Interviewer: How does the starting design, an antibody Fv, sit on its target, a bacterial PemK/MazF family toxin from a type II toxin-antitoxin system?

Starting design: VH: QVQLQESGPGLVKPSETLSLTCTVSGFSDSPIYLHWVRQAPGKGLEWLGVITRSGATGYNTPFTSRLTISVDTSKNQFSLKLSSVTAADTAVYYCARLWPPFKQHWGQGTLVTVSS VL: EIVLTQSPDFQSVTPKEKVTITCRASQSVFNNLHWYQQKPDQSPKLLIKHTSILESGIPSRFSGSGSGTDFTLTINSLEAEDAATYYCQQSLSYPLTFGQGTKLEIK

Target: MPITIHPKVGQILLCDFSRGFKEPEMVKPERPVIVLSPEMKGRPRLVTVVALSTTPPNPVMPYHLELPRACLPQLGRFQDRRSWVKGDMVYAVGFHRLELIRLGKRDPNTGKRLYFKDRLGRERMRDVYACVLQALNLGRLEPHL

Structure prediction before any mutation:
């Protein structure tokens, strides 16, 4: 179920890459992503995101960032795994590609599905932006984050 | 505050394995990229490799056959093993937090001498 | 692998003079070039990051400039405590590499 409201910076969502993307742009049909861009006037239903992976990069590069397990729900594809920000994998995607991560349970009082809604905090987002800047050869901007 | 400290034997015989440990303290759940750098007496700095908390590694090309960097997350300890050592491996060995752009931290360094 | 070549290897300098040390990369590192100071029996200390950004606590007499393949560390009005070995280092890609070092002595 695609999102209908602009997500917040630092929110983690599932992104559908199964149509319109090819290798080497994207090798998997679905990936978790971190929202990088806030809502901006004149930019309806478009979000800039950075891709995550549960597979360690090989080789590790300076633009890769390993996130603590606490940043992600410990179920499904994230169970017993760490996630890696791929700072070189930045995309502009429409709302139609983005979904909330299901927690796999329902609210016992309302029967509604529960979703992961946590956002990365200020310190983690600084690290995320830093690895994106590294991938763009803009590491000198790190002190301004 | 983050502190790094190297430990291990100061003397290693030729053809044996050099083994060092870096103990990290003052670290929370922040990302860890732990680097090993060495410096032969009177010489420059030589990067050996990097490891993350989950054990992903990168090694400098000359060392790929002899070097193993590992992590024990339960002890916040990072290890370096260099096999088949010779006198050319005599150096001060540092563990360090260098990049991505965290505030840098270096261990004090530990001299390892390879001698009969 | 990105090779960094420093010049000079050694320099003996009178206090209060300006010192210039250069670093040349075998390929562009953009602004991913950093400078370290190392005194005898001490760990390296970061002076300048990202070509020109002074690390916190480093005296303003230190400065860095350059881009791409050619970089310069400058010490304006050398102090006696600046006697040390200086290294450039690139962080564009692994393996991380250092220049061979420049040793500064005070006359």
């Amino acid at each position: 179920m695609p999102i209908t409201i602009h997500p917040k910076v630092g929110q983690i969502l599932l992104c559908d890459f199964s149509r319109g993307f090819k290798e080497p742009e994207m090798v998997k049909p679905e990936r978790p992503v971190i929202v990088l861009s806030p809502e901006m006037k004149g930019r309806p239903r478009l979000v800039t995101v950075v891709a995550l992976s549960t597979t360690p990069p090989n080789p590790v590069m300076p633009y890769h960032l390993e996130l603590p397990r606490a940043c992600l729900p410990q179920l499904g594809r994230f169970q017993d795994r760490r996630s890696w920000v791929k700072g070189d994998m930045v995309y502009a995607v429409g709302f139609h590609r983005l979904e909330l991560i299901r927690l796999g349970k329902r609210d016992p009082n309302t029967g509604k599905r529960l979703y992961f809604k946590d956002r990365l905090g200020r310190e983690r987002m600084r690290d995320v932006y830093a690895c994106v800047l590294q991938a763009l050869n803009l590491g000198r901007l790190e002190p301004h984050l | 505050q983050v502190q790094l400290q190297e430990s291990g034997p100061g003397l290693v015989k030729p053809s044996e394995t050099l083994s060092l440990t870096c103990t990290v303290s003052g670290f929370s759940d922040s990302p860890i990229y732990l680097h090993w750098v060495r410096q032969a007496p009177g010489k420059g700095l030589e990067w050996l490799g990097v490891i993350t908390r989950s054990g992903a590694t990168g090694y400098n090309t000359p060392f790929t056959s002899r070097l193993t960097i590992s992590v024990d997350t339960s002890k916040n300890q990072f290890s370096l093993k260099l096999s088949s050592v010779t006198a050319a491996d005599t150096a001060v060995y540092y563990c360090a937090r260098l990049w991505p752009p965290f505030k840098q931290h270096w261990g004090q360094g530990t001299l390892v001498t390879v001698s009969s | 692998e990105i090779v960094l070549t420093q010049s000079p290897d050694f320099q003996s300098v009178t206090p209060k003079e300006k010192v210039t040390i250069t670093c040349r990369a075998s390929q562009s590192v953009f602004n991913n070039l950093h400078w370290y100071q190392q005194k005898p029996d001490q760990s390296p200390k970061l002076l300048i990051k990202h070509t020109s950004i002074l690390e916190s606590g480093i005296p303003s007499r230190f400065s860095g400039s350059g881009s791409g393949t050619d970089f310069t560390l400058t010490i304006n009005s050398l102090e006696a405590e600046d006697a040390a070995t200086y290294y450039c280092q690139q962080s564009l890609s692994y393996p991380l590499t250092f220049g061979q070092g420049t040793k500064l002595e005070i006359k």

Designer: The structures are predicted, and every binding outcome is computed from them rather than measured. With each chain numbered sequentially, heavy Y33, T52 and S54 hydrogen-bond to the target's H64–E66 strand. Heavy W99 and light Y94 lie against its V60–P62 loop, while other light residues reach from target Q134 to P143.

Interviewer: Heavy S30 hydrogen-bonds to target R124, heavy Y33 bonds to the strand's backbone, and light F30 rests on target N137. What does combining heavy S30G, heavy Y33L and light F30R do to predicted affinity?

Designer: It lowers it sharply, so the starting design stays. No reliable pose emerges, and the three changes can't be judged separately.

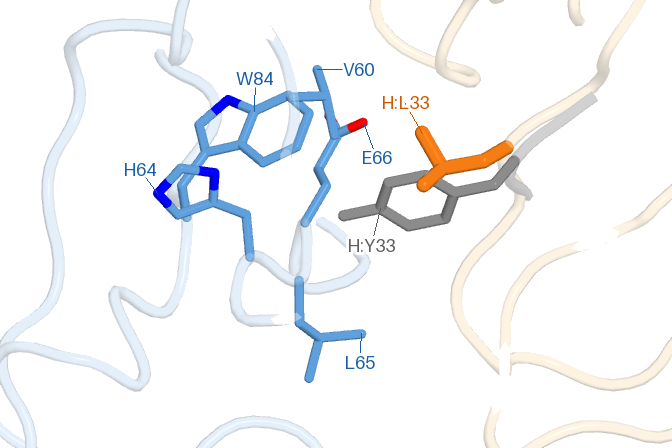
Heavy Y33L is shown near target H64, L65 and E66, with the old side chain gray, the new one orange and target residues blue. Dashes in these pictures mark polar contacts in a single prediction; the text follows the consensus of the predictions, so the two can differ.

Interviewer: Heavy R53 lies against the similarly charged target R82, and heavy P100 grazes target P62. Light H50 contacts target G139 and R140, bonding to the G139 backbone. Is predicted binding impaired by heavy R53Y, heavy P100S and light H50S together?

Designer: Yes, severely, and the Fv has no dependable placement. Serine may be too short to replace the histidine, but that change isn't isolated.

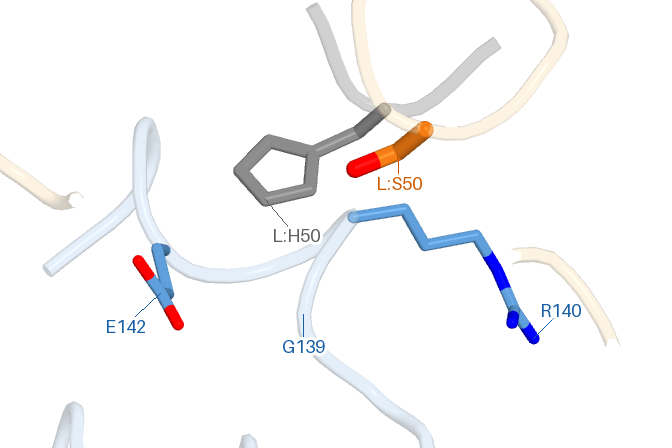
Light H50S is shown with target G139, R140 and E142.

Interviewer: Heavy Y33M alone replaces the tyrosine bonded to the target's H64–E66 backbone. Is this variant expected to hold on as well as before?

Designer: No, far less well, and its pose is uncertain. Methionine has neither a ring nor a hydroxyl, so it probably can't anchor the strand.

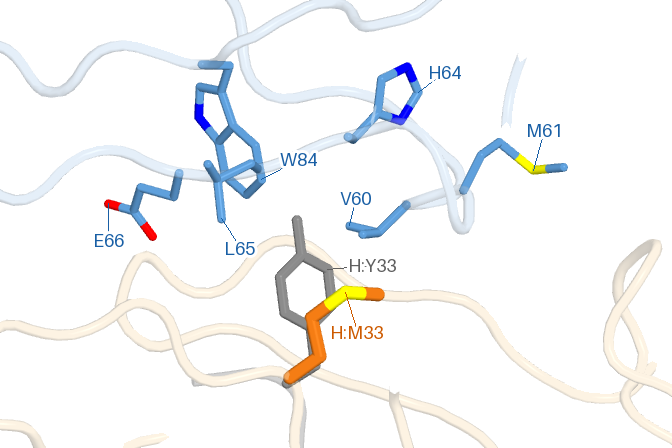
Heavy Y33M is shown near target H64, L65, E66 and W84.

Interviewer: Heavy Y33W puts a different aromatic ring at that backbone contact. Is complex formation predicted to be favoured or disfavoured?

Designer: Strongly disfavoured. There is no trustworthy pose to inspect, but tryptophan may be too bulky, or present its hydrogen-bond donor at an unsuitable angle.

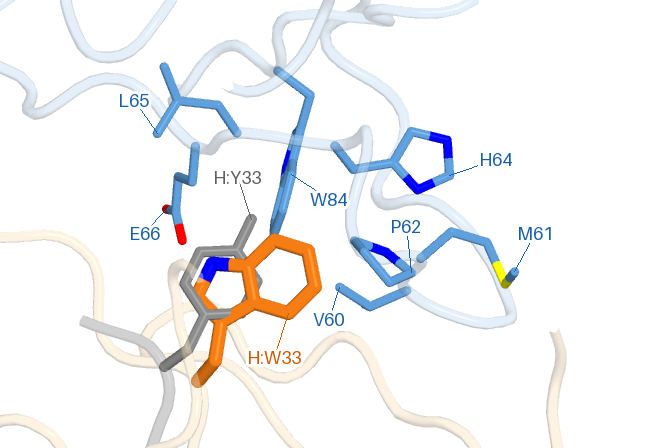
Heavy Y33W is shown with target V60–P62 and H64–E66.

Interviewer: Heavy D29 skims target P68 and R124, and heavy T57 skims target V60. Heavy S54 touches target R82 and bonds to target E66 through both backbone and side chain. I need a binder at least as good as the running best. Does a variant with heavy D29E, S54H and T57L clear that bar?

Designer: No, it is predicted to fall far short, with no settled pose. Losing the small hydroxyl beside target E66 is a plausible cause, though the other changes may contribute.

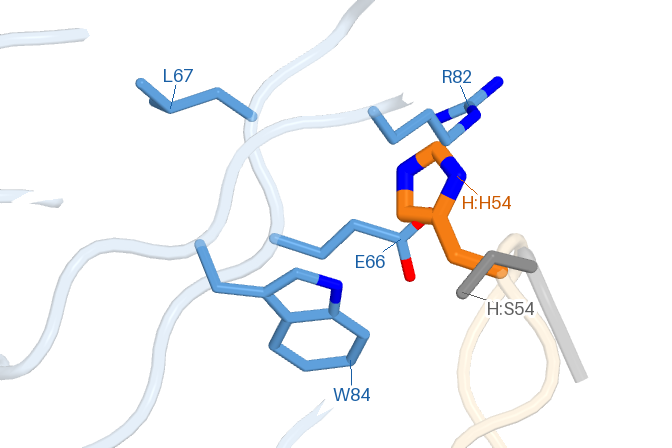
Heavy S54H is laid onto the earlier design's pose, beside target E66, R82 and W84.

Interviewer: Heavy P31 sits against target L65. Where does the heavy P31D variant land relative to the running best?

Designer: Far below it in the predictions, without a credible pose. Aspartate likely suits a leucine neighbour poorly, and the loop may also miss proline's rigidity.

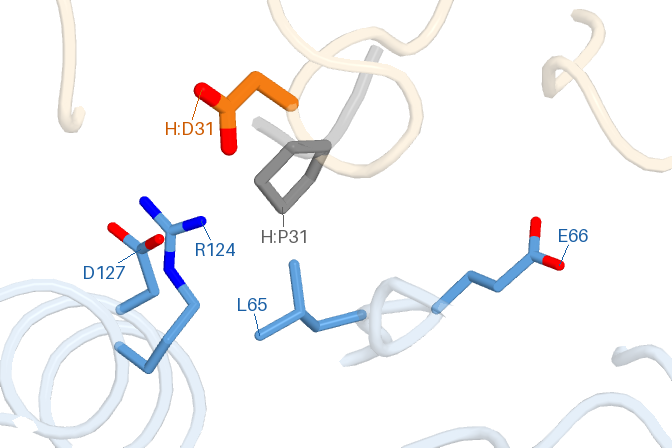
Heavy P31D is shown with target L65, E66, R124 and D127.

Interviewer: Heavy Y33H puts histidine where tyrosine bonds to the target's H64–E66 backbone. What does that do to computed affinity?

Designer: It raises it, and this variant becomes the running best. Heavy H33 leans on target L65 and bonds to the E66 backbone. Given the methionine and tryptophan results, the site seems to prefer a single ring that can hydrogen-bond, with compact histidine fitting better than tyrosine.

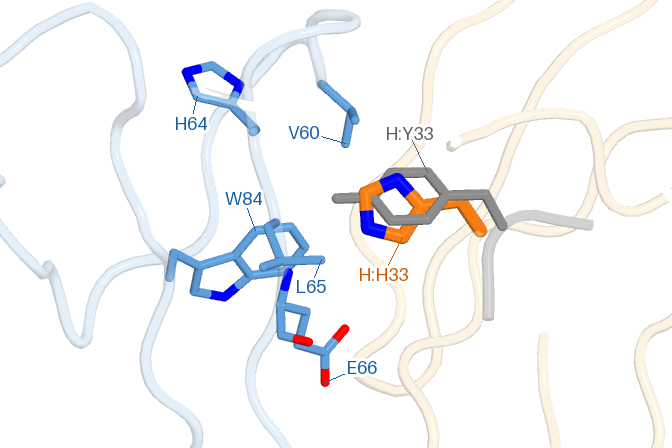
Heavy Y33H is shown beside target H64, L65 and E66.

Interviewer: Light F30 rests on target N137. With heavy H33 in place, is modelled binding impaired by light F30R alone?

Designer: Yes, greatly. Arginine still touches target N137, but heavy H33 loses its bond to target E66. Perhaps a flat, neutral ring seats this edge better than a flexible, charged chain.

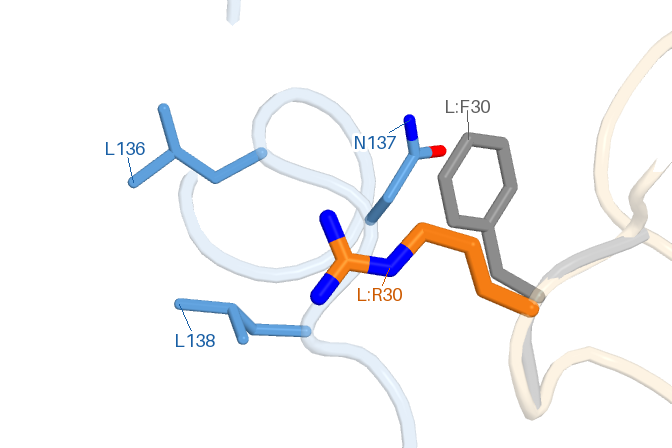
Light F30R is shown with target L136, N137 and L138.

Interviewer: Heavy F102 contacts target A130 and E142. Is the heavy F102D variant expected to hold on as well as the running best?

Designer: No, it holds on less well in the prediction. The aspartate lies near target E142, suggesting repulsion between negative charges, and the bond from heavy H33 to target E66 again disappears.

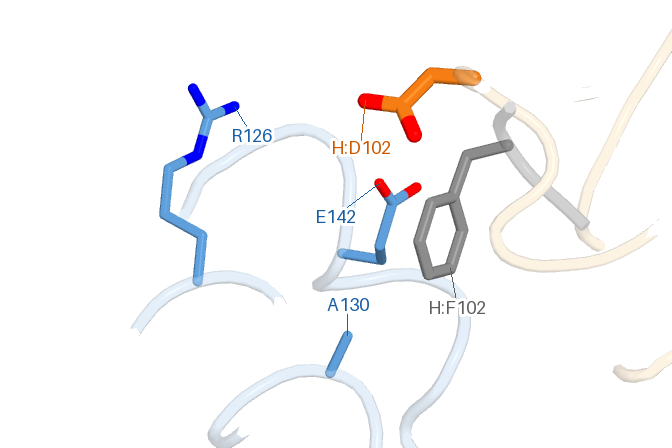
Heavy F102D is shown with target R126, A130 and E142.

Interviewer: Heavy D29 now meets target P68, heavy A56 touches target W84, and light Y94 covers target V60–P62. Do heavy D29I, heavy A56M and light Y94I together favour or disfavour the modelled complex?

Designer: They strongly disfavour it, leaving the pose unresolved. Crowding at target W84 or loss of the tyrosine's broad face could be responsible, but neither is tested alone here.

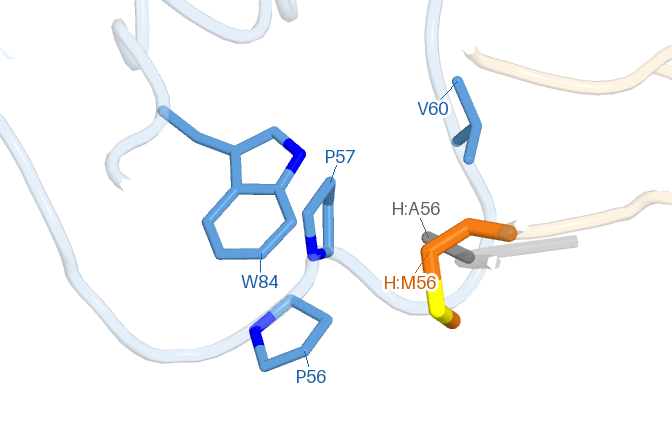
Heavy A56M is shown with target P56, P57, V60 and W84.

Interviewer: Heavy G58 makes no consistent contact with the target. If the bar is the running best, does heavy G58N clear it?

Designer: Yes, it is predicted to surpass it, so the change is carried forward alongside heavy H33. Asparagine lies against target P59 and V60 and bonds to the V60 backbone. Its short amide apparently reaches a loop that glycine cannot.

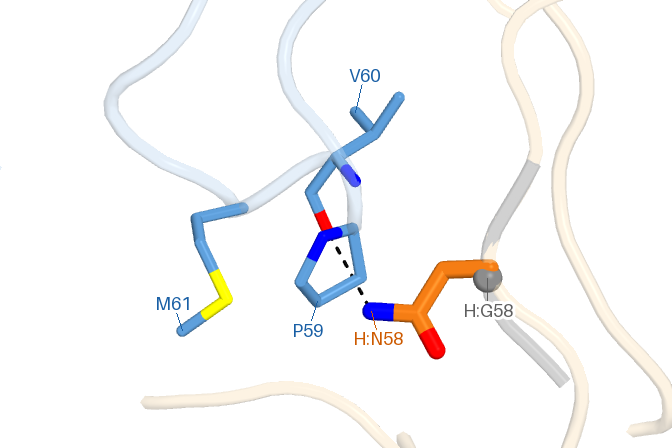
Heavy G58N is shown with target P59, V60 and M61.

Interviewer: Heavy N58Y replaces that asparagine at target P59 and V60. Where does this variant land against the new running best?

Designer: Its predicted binding is far below. Tyrosine touches target P59 and M61 but lacks the V60 bond, which probably needs the smaller amide. Heavy H33 also trades its target L65 and E66 contacts for a bond to the H64 backbone, and heavy T52 stops packing against target E66.

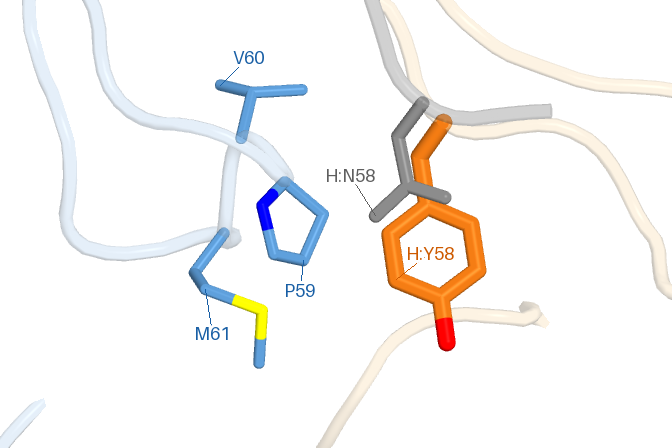
Heavy N58Y is shown with target P59, V60 and M61.

Interviewer: Light Y94 spans target V60, M61 and P62. What does light Y94L do to expected affinity?

Designer: It lowers it a great deal. Leucine keeps target M61 and P62 but misses V60, suggesting that the ring's reach matters. Heavy H33 also loses its contacts with target L65 and E66, and heavy T52 its packing against E66.

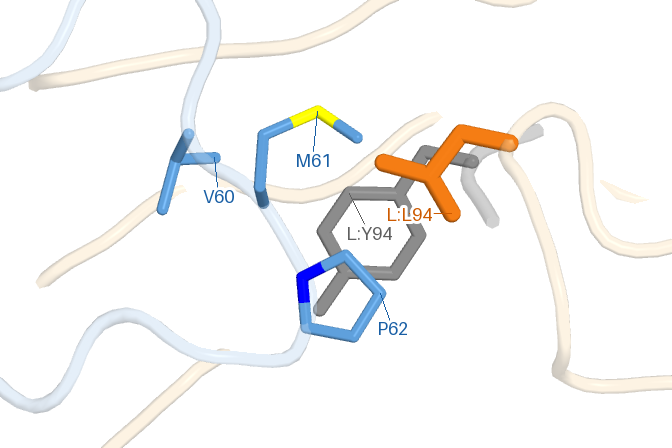
Light Y94L is shown with target V60, M61 and P62.

Interviewer: Heavy S28 has no lasting target contact, the light S91 backbone bonds to target Q134, and light S93 brushes target P62. Is predicted binding impaired by heavy S28G, light S91G and light S93V together?

Designer: Not at all; it's enhanced, and all three join the running best. Light G91 keeps the backbone bond, light V93 meets target M61, and heavy G28 still has no steady partner. Nonpolar contact or loop flexibility may help, but no single change can take the credit.

Heavy H33 and T52 shift just as they do with heavy N58Y, so those shifts alone don't explain the earlier setbacks.

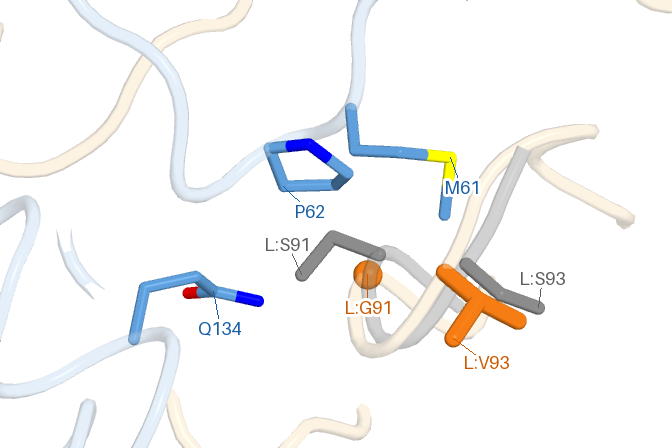
Light S91G and S93V are shown with target M61, P62 and Q134.

Interviewer: Heavy P101 touches target A130 and E142, light G91 bonds to target Q134, and light Y94 covers target V60–P62. Is a variant with heavy P101D, light G91M and light Y94G expected to hold on as well?

Designer: No, far less well, and no convincing pose appears. Removing the tyrosine and placing an acid near target E142 both echo earlier losses, though methionine's bulk could matter too.

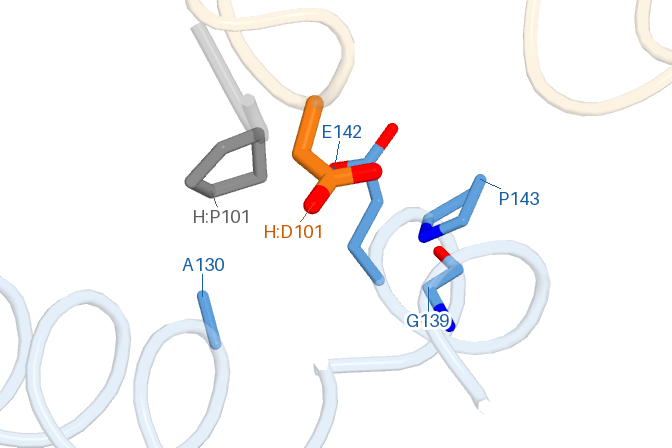
Heavy P101D is laid onto the earlier design's pose, near target A130, E142 and P143.

Interviewer: Heavy G28 lacks a regular partner, light N31 rests on target R140, and light V93 on target M61. Where does a variant with heavy G28S, light N31S and light V93T land?

Designer: About on par in predicted binding, so the running best stays. Light S31 keeps target R140, while light T93 only grazes target M61 and P62. Heavy P31, R53 and P100 gain packing. That may offset the loss of heavy D29's salt bridge to target R124, heavy H33's bond to target H64 and heavy S54's contact with target R82.

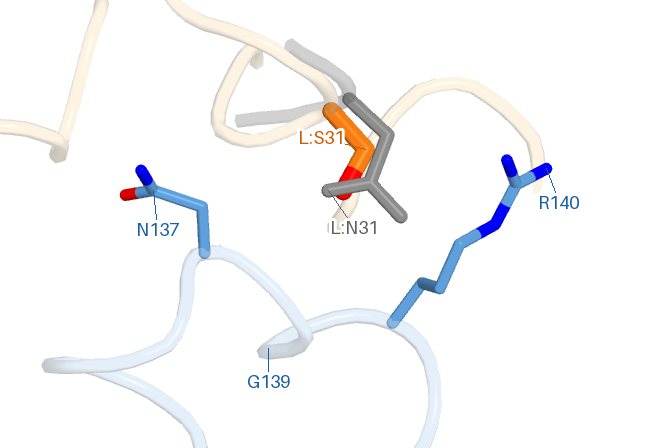
Light N31S is shown with target N137, G139 and R140.

Interviewer: Which design is best overall?

Designer: The one carrying heavy S28G, Y33H and G58N with light S91G and S93V. It is predicted to bind far better than the start, with a confidently modelled interface.

Final design: VH: QVQLQESGPGLVKPSETLSLTCTVSGFGDSPIHLHWVRQAPGKGLEWLGVITRSGATNYNTPFTSRLTISVDTSKNQFSLKLSSVTAADTAVYYCARLWPPFKQHWGQGTLVTVSS VL: EIVLTQSPDFQSVTPKEKVTITCRASQSVFNNLHWYQQKPDQSPKLLIKHTSILESGIPSRFSGSGSGTDFTLTINSLEAEDAATYYCQQGLVYPLTFGQGTKLEIK

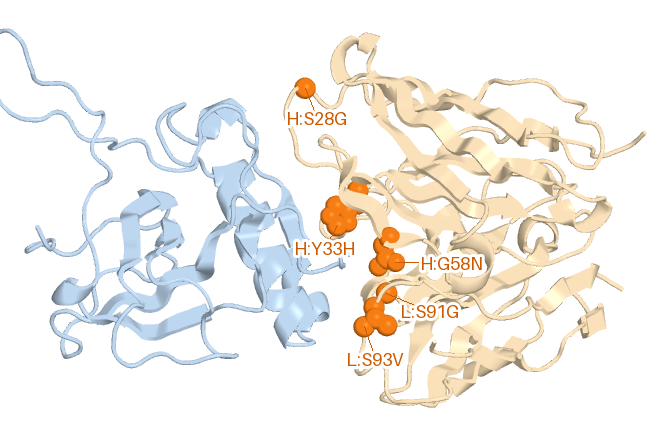
The final complex is shown with the target pale blue, the binder pale orange and side chains that differ from the start as orange spheres.

Interviewer: What does this target want from a binder?

Designer: The predictions favour compact hydrogen-bonding side chains against its backbone: histidine at heavy 33 for the H64–E66 strand, and asparagine at heavy 58 for V60. They also favour aromatic rings at light 94, light 30 and heavy 102, and proline at heavy 31 against target L65.

Contacts and combined changes give more tentative support to small hydroxyls at heavy 52 and 54 beside target E66, tryptophan at heavy 99 against target P62, and histidine at light 50 by target G139.

The predictions argue against methionine or tryptophan at heavy 33, tyrosine at heavy 58, leucine at light 94, arginine at light 30, and aspartate facing target L65 or E142.